# Fitting an antibody to a bacterial carrier domain

The site on this bacterial carrier domain-containing protein poses two chemical problems. A helix exposes nonpolar side chains that need a close-fitting cover, while nearby charged groups need polar partners to replace the water that binding strips away. The binder is an antibody Fv with a heavy chain (HC) and a light chain (LC), each numbered sequentially. All structures and binding changes described here come from computer prediction, not laboratory measurement.

Target sequence: MTREEALAAITKALTETVGSVDGDVTEGTDLVADGMLDSLDSMTFLFELENGLGTKLAAIDEAYEDFRVGALVDIVVQATA

Starting design: VH: QVQLLESGAELARPGASVKLSCKASGYTFILRQMQWVRQRPGQGLEWIGAILPHKGPTRYSQKFKGKATLTADTSSSTASMQLSSLASEDSAVYYCARDTFTLDYWGQGTSVTVSS VL: DIQMTQSPSSLSASLGGKVTITCKANQDVNDDLAWYQHKPGKGPRLLIYYGSKLHSGISSRFSGSGSGRDYSFSISNLEPEDAATYYCLQDRKTPPTFGGGTKLEIK

Predicted complex (target, then binder):
């Protein structure tokens, strides 16, 4: 999928996880550093993202720490190629 | 050590509902998906669905939408599956399994028998 | 859905021998393939994950290989306890799907 489609999937998963999202989500956004996800919600976010994609994201495991949206887009584009 | 302990065998009439439970220990329950799989007599394994106990989002096999309802109680570390409108083809052994990189630890199975 | 074709459906082998079971997917599963042992009255036991990695506490007599769509699983130096049904699982795409199983009997 394209980077725009991956960003949309990530944004949708974020909304499913936290209910509503204030402000724009861009590739420059960091979901954890910007306070949008805590550690418990990051696992829920992954579940919702995989549900929306219909595919497992093997690059993201429980030790994964990089919740910059641009990095997540890279992973989604690679997993859906 | 991870352990998944499933509830006891169920005998039900057609049209009834049953609720199966899976008590988890040895890991952080709210951070791992619990998945459900069944095996009908003489058949292979079928995936039913998954739940993440934190906030409780679910995913279902299309075949089991409307049949199975997954819930989790984080205070007791227990995942549950309700099977509704039971029919003879729902007679099976039902397993819970923890998902990490794959389904790595499984319960012992709960037998459900629907007598017609 | 990804279809998993597991072969053979059953086999018999002698103690101390070796058997090989295969799973073929109709799409790439990118090594998200696991192998399970299943005995009556017990839950399945994970043996191999990511196509070839041995799960913790599992004997090195069990091995897995393959990539893409084609995966193999072997048991060497067969023991009586190896009599069971074996399944592959792809967990790449929703829904996860199992192979049809292989019933192994030990003579």
């Amino acid at each position: 999928m394209t980077r725009e489609e991956a960003l949309a999937a990530i944004t949708k998963a974020l909304t499913e996880t936290v209910g509503s999202v204030d402000g724009d989500v861009t590739e420059g956004t960091d979901l954890v550093a910007d306070g949008m996800l805590d550690s418990l919600d990051s696992m829920t976010f992954l579940f919702e993202l995989e549900n929306g994609l219909g595919t497992k994201l093997a690059a993201i495991d429980e030790a994964y720490e990089d919740f910059r949206v641009g990095a997540l887009v890279d992973i989604v584009v690679q997993a859906t190629a | 050590q991870v352990q998944l302990l499933e509830s006891g065998a169920e005998l039900a009439r057609p049209g009834a509902s049953v609720k199966l439970s899976c008590k988890a220990s040895g890991y952080t329950f709210i951070l791992r998906q619990m998945q459900w799989v069944r095996q009908r007599p003489g058949q292979g394994l079928e995936w039913i669905g998954a739940i993440l106990p934190h906030k409780g989002p679910t995913r279902y096999s299309q075949k089991f939408k409307g049949k199975a309802t997954l819930t989790a109680d984080t205070s007791s570390s227990t995942a549950s599956m309700q099977l509704s409108s039971l029919a003879s083809e729902d007679s099976a052994v039902y397993y819970c399994a923890r998902d990490t990189f794959t389904l790595d630890y499984w319960g012992q199975g709960t037998s459900v028998t629907v007598s017609s | 859905d990804i279809q998993m074709t597991q072969s053979p459906s059953s086999l018999s082998a002698s103690l101390g021998g070796k058997v090989t079971i295969t799973c073929k997917a109709n799409q790439d599963v990118n090594d998200d393939l696991a192998w399970y042992q299943h005995k009556p009255g017990k839950g399945p036991r994970l043996l191999i994950y990511y196509g070839s990695k041995l799960h913790s506490g599992i004997s090195s007599r069990f091995s897995g290989s393959g990539s893409g769509r084609d995966y193999s699983f072997s048991i060497s130096n067969l023991e009586p306890e190896d009599a069971a049904t074996y399944y592959c699982l792809q967990d790449r795409k929703t829904p996860p799907t199992f192979g049809g199983g292989t019933k192994l009997e030990i003579k």

In the starting model, CDR-H2 lies against the target helix bearing Leu40, Asp41, Met43, Thr44 and Phe47. CDR-H3 and CDR-L3 meet the target loop containing Gly54, Thr55 and Lys56. Each variant is built from and compared with the parent, meaning the best design so far.

## Variant 1: HC I51M, HC T58V, LC D91E

HC Ile51 and Thr58 only graze target Phe47, with Thr58 also near target Asn51. LC Asp91 forms a salt bridge with target Lys56. With these three mutations, predicted binding is greatly reduced.

LC Glu91 keeps the bridge and packs against the lysine, but HC Phe101 loses its backbone hydrogen bond to it. The longer acid may displace this shared partner, although its effect is not isolated.

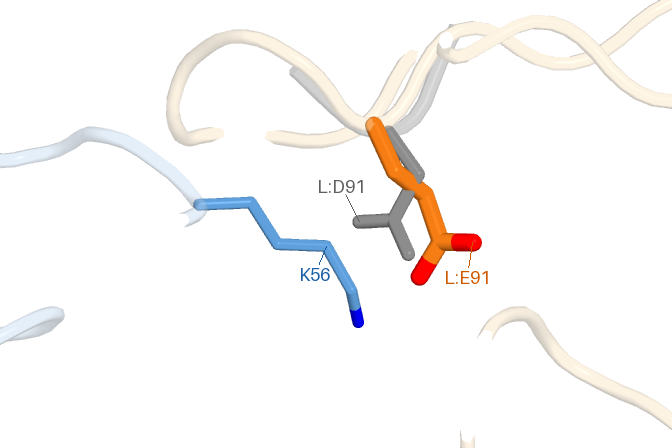
LC D91E beside target Lys56, with the old side chain gray, the new one orange and the target residue blue. In every panel, a dashed line is a polar contact in that particular model; the description keeps to bonds found in a majority of the models.

## Variant 2: HC P57L, LC D32N

HC Pro57 rests on target Thr44 and Phe47, while LC Asp32 brushes target Ala58. Replacing both is computed to be strongly unfavorable.

HC Leu57 additionally reaches target Glu48, but HC Leu52 loses contact with target Thr44, and HC His54 loses its hydrogen bonds to target Asp41 and Thr44. Proline restricts the backbone, so its removal may unsettle CDR-H2.

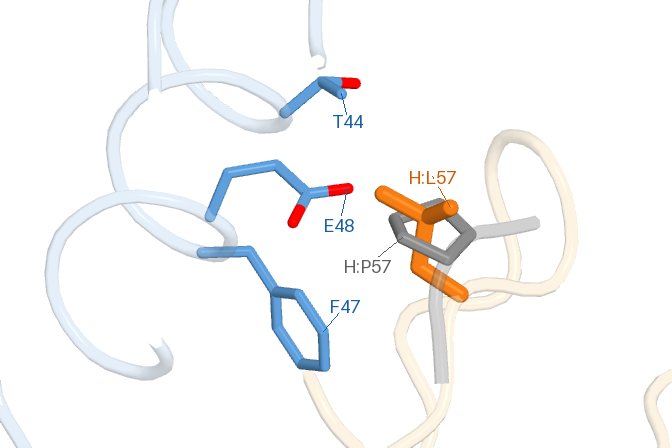
HC P57L with target Thr44, Phe47 and Glu48.

## Variant 3: HC L52I, P57S, T58I

HC Leu52 covers target Met43, Thr44 and Phe47, sharing the latter two with HC Pro57; HC Thr58 is peripheral. Predicted binding is sharply reduced.

No reliable pose emerges, so contacts cannot explain the result. Three changes in one loop may distort its fit to the helix.

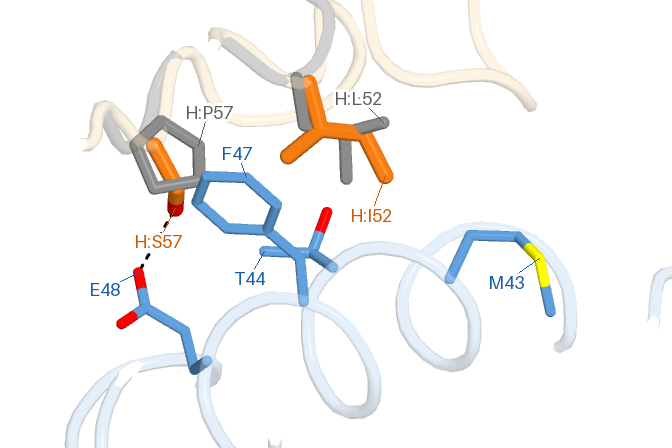
HC L52I and P57S with target Met43, Thr44, Phe47 and Glu48.

## Variant 4: HC L52I, HC F101I, LC K93R

HC Leu52 lies on the helix, HC Phe101 makes a backbone hydrogen bond to target Lys56, and LC Lys93 skims target Gly54 and Thr55. The combination is computed to be unfavorable.

Both isoleucines retain the old contacts, and LC Arg93 settles against target Thr55. HC Lys55 loses its packing against target Thr44, perhaps reflecting a shifted loop, but the contacts identify no clear cause.

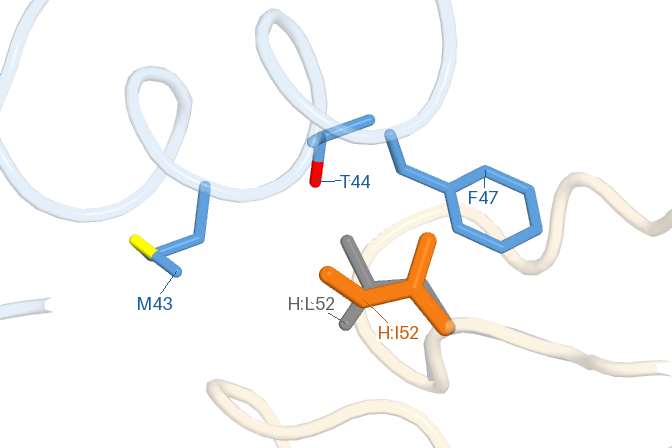
HC L52I with target Met43, Thr44 and Phe47.

## Variant 5: HC I51R, L52Y, D99I

HC Ile51 borders target Phe47, HC Leu52 sits directly on it, and HC Asp99 pairs with target Lys56. Here predicted binding is greatly reduced.

The complex cannot be modelled with confidence. Crowding by tyrosine or a new charge beside a nonpolar surface could contribute.

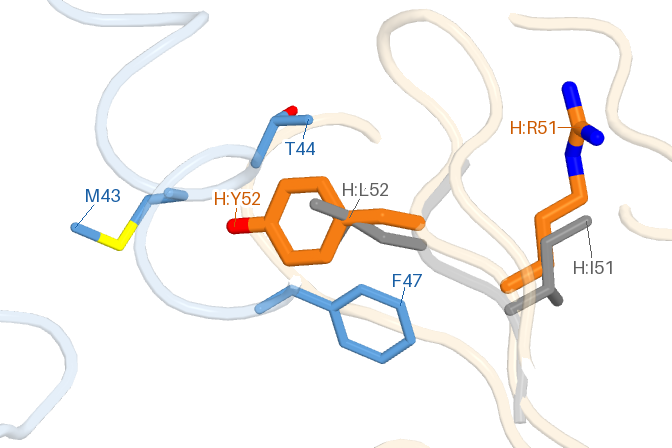
HC L52Y and I51R with target Met43, Thr44 and Phe47.

## Variant 6: HC I51T, HC H54K, LC K93R

HC His54 touches target Leu40 and hydrogen-bonds to target Asp41 and Thr44. HC Ile51 and LC Lys93 make only glancing contact. These mutations are computed to be highly unfavorable.

The binding geometry becomes uncertain. A flexible lysine may be a poor substitute for a compact ring that both packs and hydrogen-bonds.

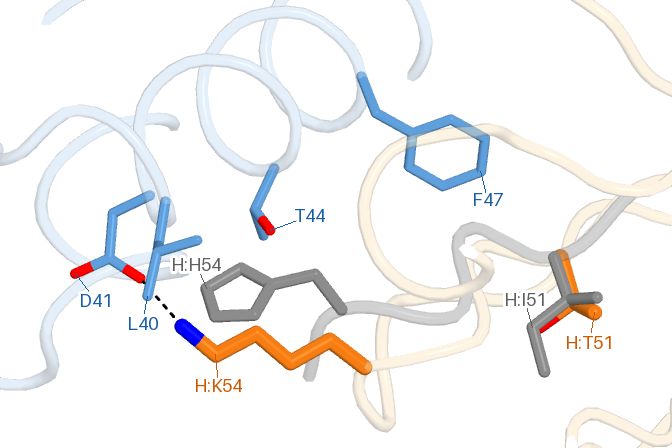
HC H54K and I51T with target Leu40, Asp41, Thr44 and Phe47.

## Variant 7: HC I51Y, P57L

HC Ile51 scarcely reaches target Phe47, whereas HC Pro57 presses against it and target Thr44. Predicted binding is much reduced.

There is no dependable pose to inspect. The result fits a shaping role for proline, though the bulky tyrosine could also be responsible.

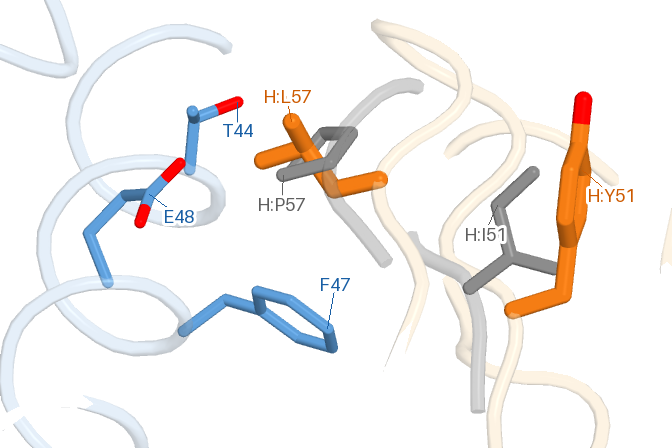
HC P57L and I51Y with target Thr44, Phe47 and Glu48.

## Variant 8: HC L31T, L103I

HC Leu31, in CDR-H1, lightly touches target Leu40 and Met43. HC Leu103, in CDR-H3, has no persistent target contact. Predicted binding is improved, and this variant becomes the parent.

HC Thr31 packs against target Met43, and HC Arg59 gains a hydrogen bond to target Asn51. Target Lys56 loses its bonds to HC Asp99 and Thr100, so these appear dispensable. The shorter side chain at HC position 31 may fit the helix better, but either mutation could account for the gain.

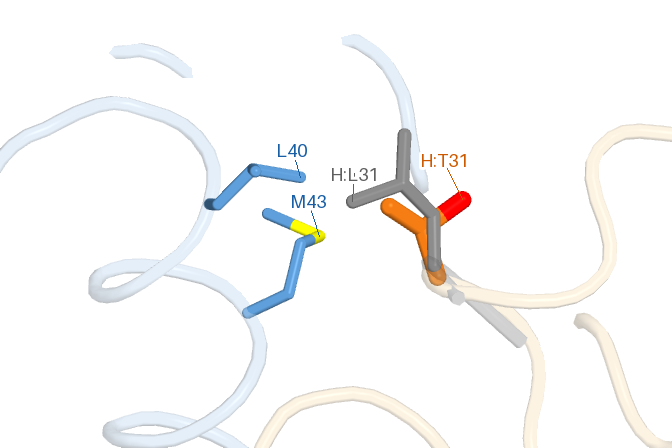
HC L31T with target Leu40 and Met43.

## Variant 9: HC I30H, R32F, L52G

HC Ile30 grazes target Leu40, HC Arg32 forms a salt bridge with target Glu62, and HC Leu52 covers the helix. The set is computed to be strongly unfavorable.

No trustworthy pose results. Phenylalanine cannot pair with an acid, and glycine has no side chain for packing; either loss may matter.

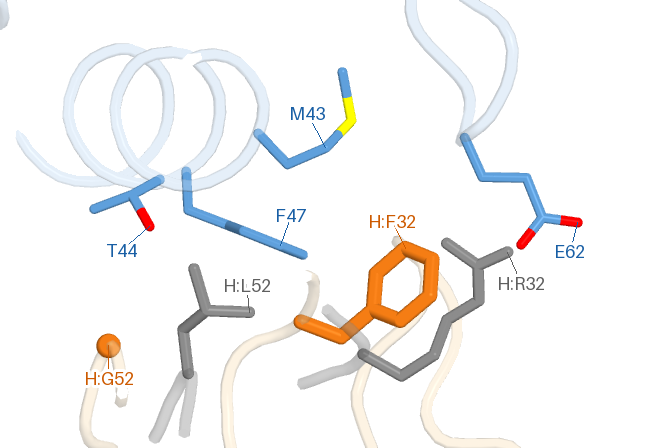
HC R32F and L52G with target Met43, Thr44, Phe47 and Glu62.

## Variant 10: HC I30L, T31V

HC Ile30 lies at the edge of target Leu40, and HC Thr31 contacts target Met43. Predicted binding is essentially unchanged, so the parent stays.

HC Leu30 packs against target Leu40, while HC Val31 keeps the methionine contact. Valine resembles threonine in shape, suggesting that the hydroxyl is not essential here.

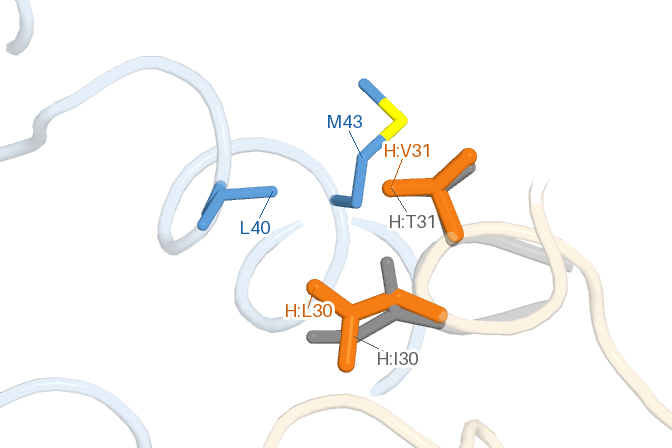
HC T31V and I30L with target Leu40 and Met43.

## Variant 11: HC K55Y, LC D91E

HC Lys55 engages three target residues: Asp41 by a salt bridge, the Thr17 backbone by a hydrogen bond, and Thr44 by packing. LC Asp91 pairs with target Lys56. Predicted binding is severely reduced.

The antibody has no well-defined placement. Losing the positive charge beside target Asp41 is a plausible cause, but LC D91E also appears in unfavorable variant 1.

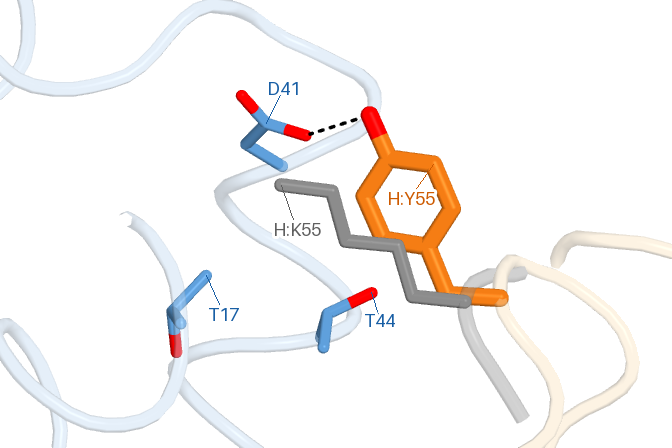
HC K55Y with target Thr17, Asp41 and Thr44.

## Variant 12: HC D99Y, LC D32E

In the parent, HC Asp99 and LC Asp32 only just reach target Lys56, and the latter also brushes target Ala58. The pair of mutations is computed to be favorable and is carried forward.

HC Tyr99 hydrogen-bonds to the lysine, while LC Glu32 packs against it and forms a salt bridge. Longer side chains probably span gaps that the aspartates leave open, though their contributions cannot be separated.

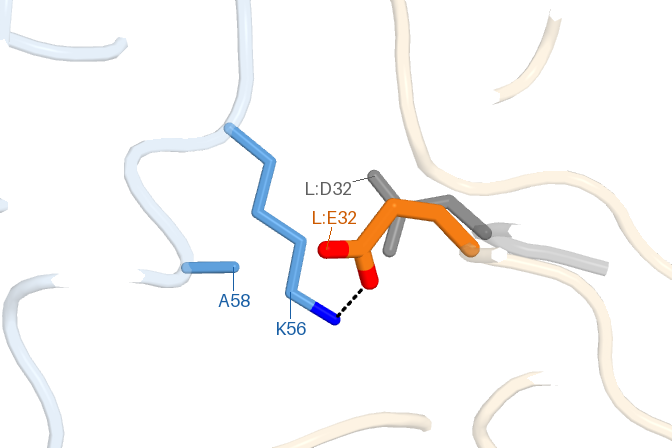
LC D32E with target Lys56 and Ala58.

## Variant 13: HC L52P, F101W

HC Leu52 contacts target Met43, Thr44 and Phe47, and HC Phe101 makes its backbone bond to target Lys56. With both replaced, predicted binding is greatly reduced.

The pose is too uncertain to interpret. Proline may deform CDR-H2, or tryptophan may crowd CDR-H3.

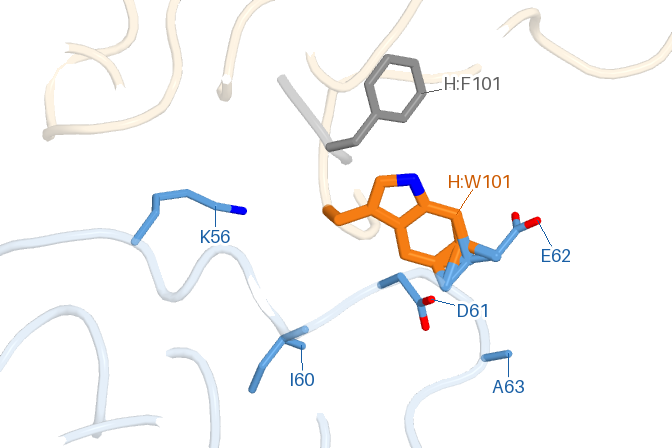
HC F101W with target Lys56, Ile60, Asp61, Glu62 and Ala63.

## Variant 14: HC A50Y, LC R92K

HC Ala50 sits against target Phe47. LC Arg92 hydrogen-bonds to the backbones of target Lys56 and Ala79. This variant is computed to be very unfavorable.

LC Lys92 trades the target Ala79 bond for one to target Thr55. HC Tyr50 still touches target Phe47, but HC Leu52, His54 and Lys55 each lose a helix contact. The large ring may wedge CDR-H2 away from the target.

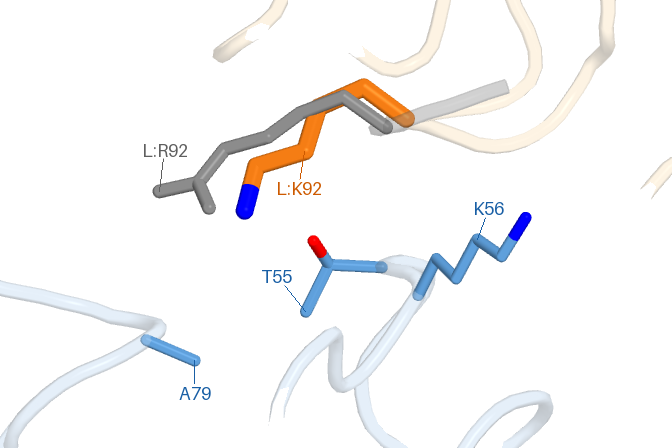
LC R92K with target Thr55, Lys56 and Ala79.

## Variant 15: HC L52N, LC R92E

HC Leu52 provides nonpolar cover for the helix, while LC Arg92 bonds to target Lys56 and Ala79. Predicted binding is steeply reduced.

HC Asn52 hydrogen-bonds to target Thr44 and retains target Phe47, but gives up target Met43. LC Glu92 makes backbone bonds to target Thr55 and Lys56. The new polar bond may not repay the lost packing, and the charge reversal may add a cost.

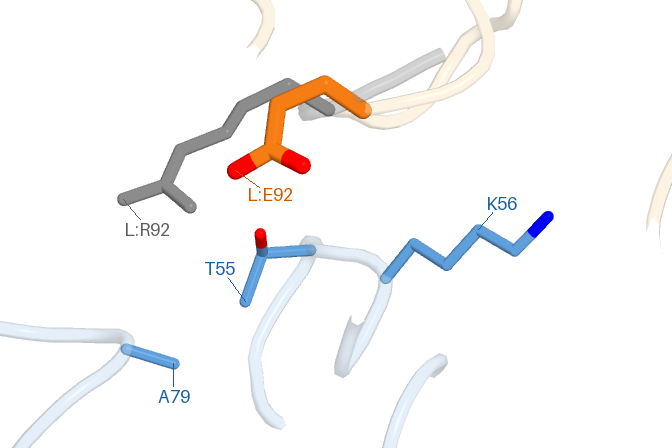
LC R92E with target Thr55, Lys56 and Ala79.

## Variant 16: HC G56S, LC R92L, LC P96A

LC Arg92 bonds to target Lys56 and Ala79, whereas HC Gly56 and LC Pro96 make no lasting target contact. Predicted binding is improved, and all three mutations are kept.

LC Leu92 makes the same backbone bonds as lysine and glutamate at this position, so those bonds do not explain the gain. HC Ser56 and LC Ala96 still lack steady contact but might alter loop shape.

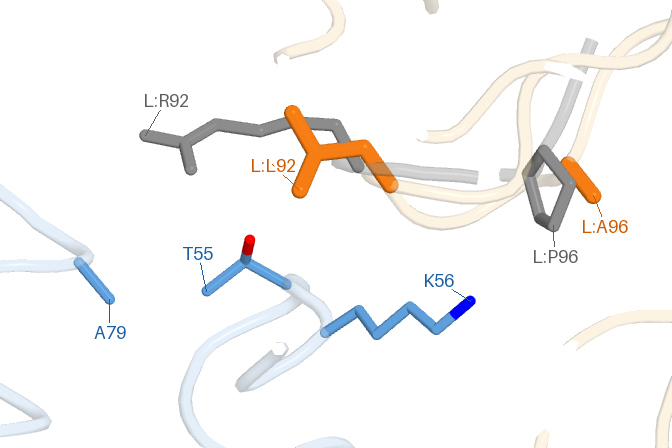
LC R92L and P96A with target Thr55, Lys56 and Ala79.

## What the target asks of a binder

Variant 16 is the best design, with predicted binding greatly improved over the start. It carries HC L31T, G56S, D99Y and L103I, together with LC D32E, R92L and P96A.

Final design: VH: QVQLLESGAELARPGASVKLSCKASGYTFITRQMQWVRQRPGQGLEWIGAILPHKSPTRYSQKFKGKATLTADTSSSTASMQLSSLASEDSAVYYCARYTFTIDYWGQGTSVTVSS VL: DIQMTQSPSSLSASLGGKVTITCKANQDVNDELAWYQHKPGKGPRLLIYYGSKLHSGISSRFSGSGSGRDYSFSISNLEPEDAATYYCLQDLKTPATFGGGTKLEIK

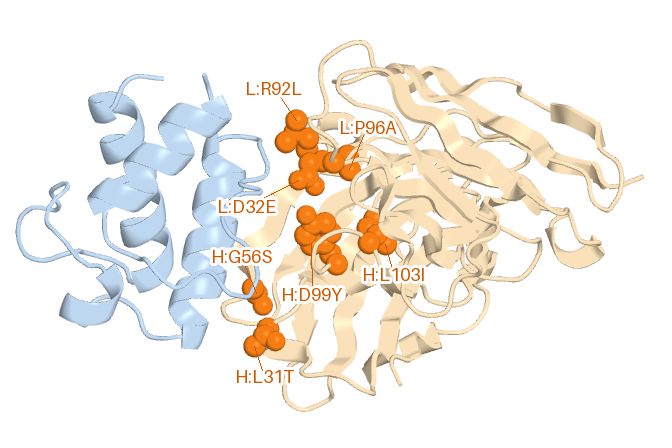
The final complex, with the target pale blue, the binder pale orange and side chains that differ from the start as orange spheres.

Because every variant combines mutations, preferences at single positions are inferences. Against target Met43, Thr44 and Phe47, the predictions favor closely fitted nonpolar residues: HC Ala50, Leu52 and Pro57, with compact threonine or valine at HC position 31. They also favor keeping HC His54 and Lys55 beside target Asp41, and HC Arg32 beside target Glu62.

Around target Lys56, the favored arrangement is a set of polar partners of suitable length: HC Tyr99, LC Glu32 and LC Asp91. HC Phe101 and LC positions 92 and 94 hold this target loop through backbone hydrogen bonds, and LC position 92 needs no charge.

The predictions argue against adding bulk at HC position 50, replacing HC Ile51, Leu52 or Pro57, and lengthening LC Asp91. They favor preserving the fit of CDR-H2 to the helix while supplying side chains that reach the target's lysine.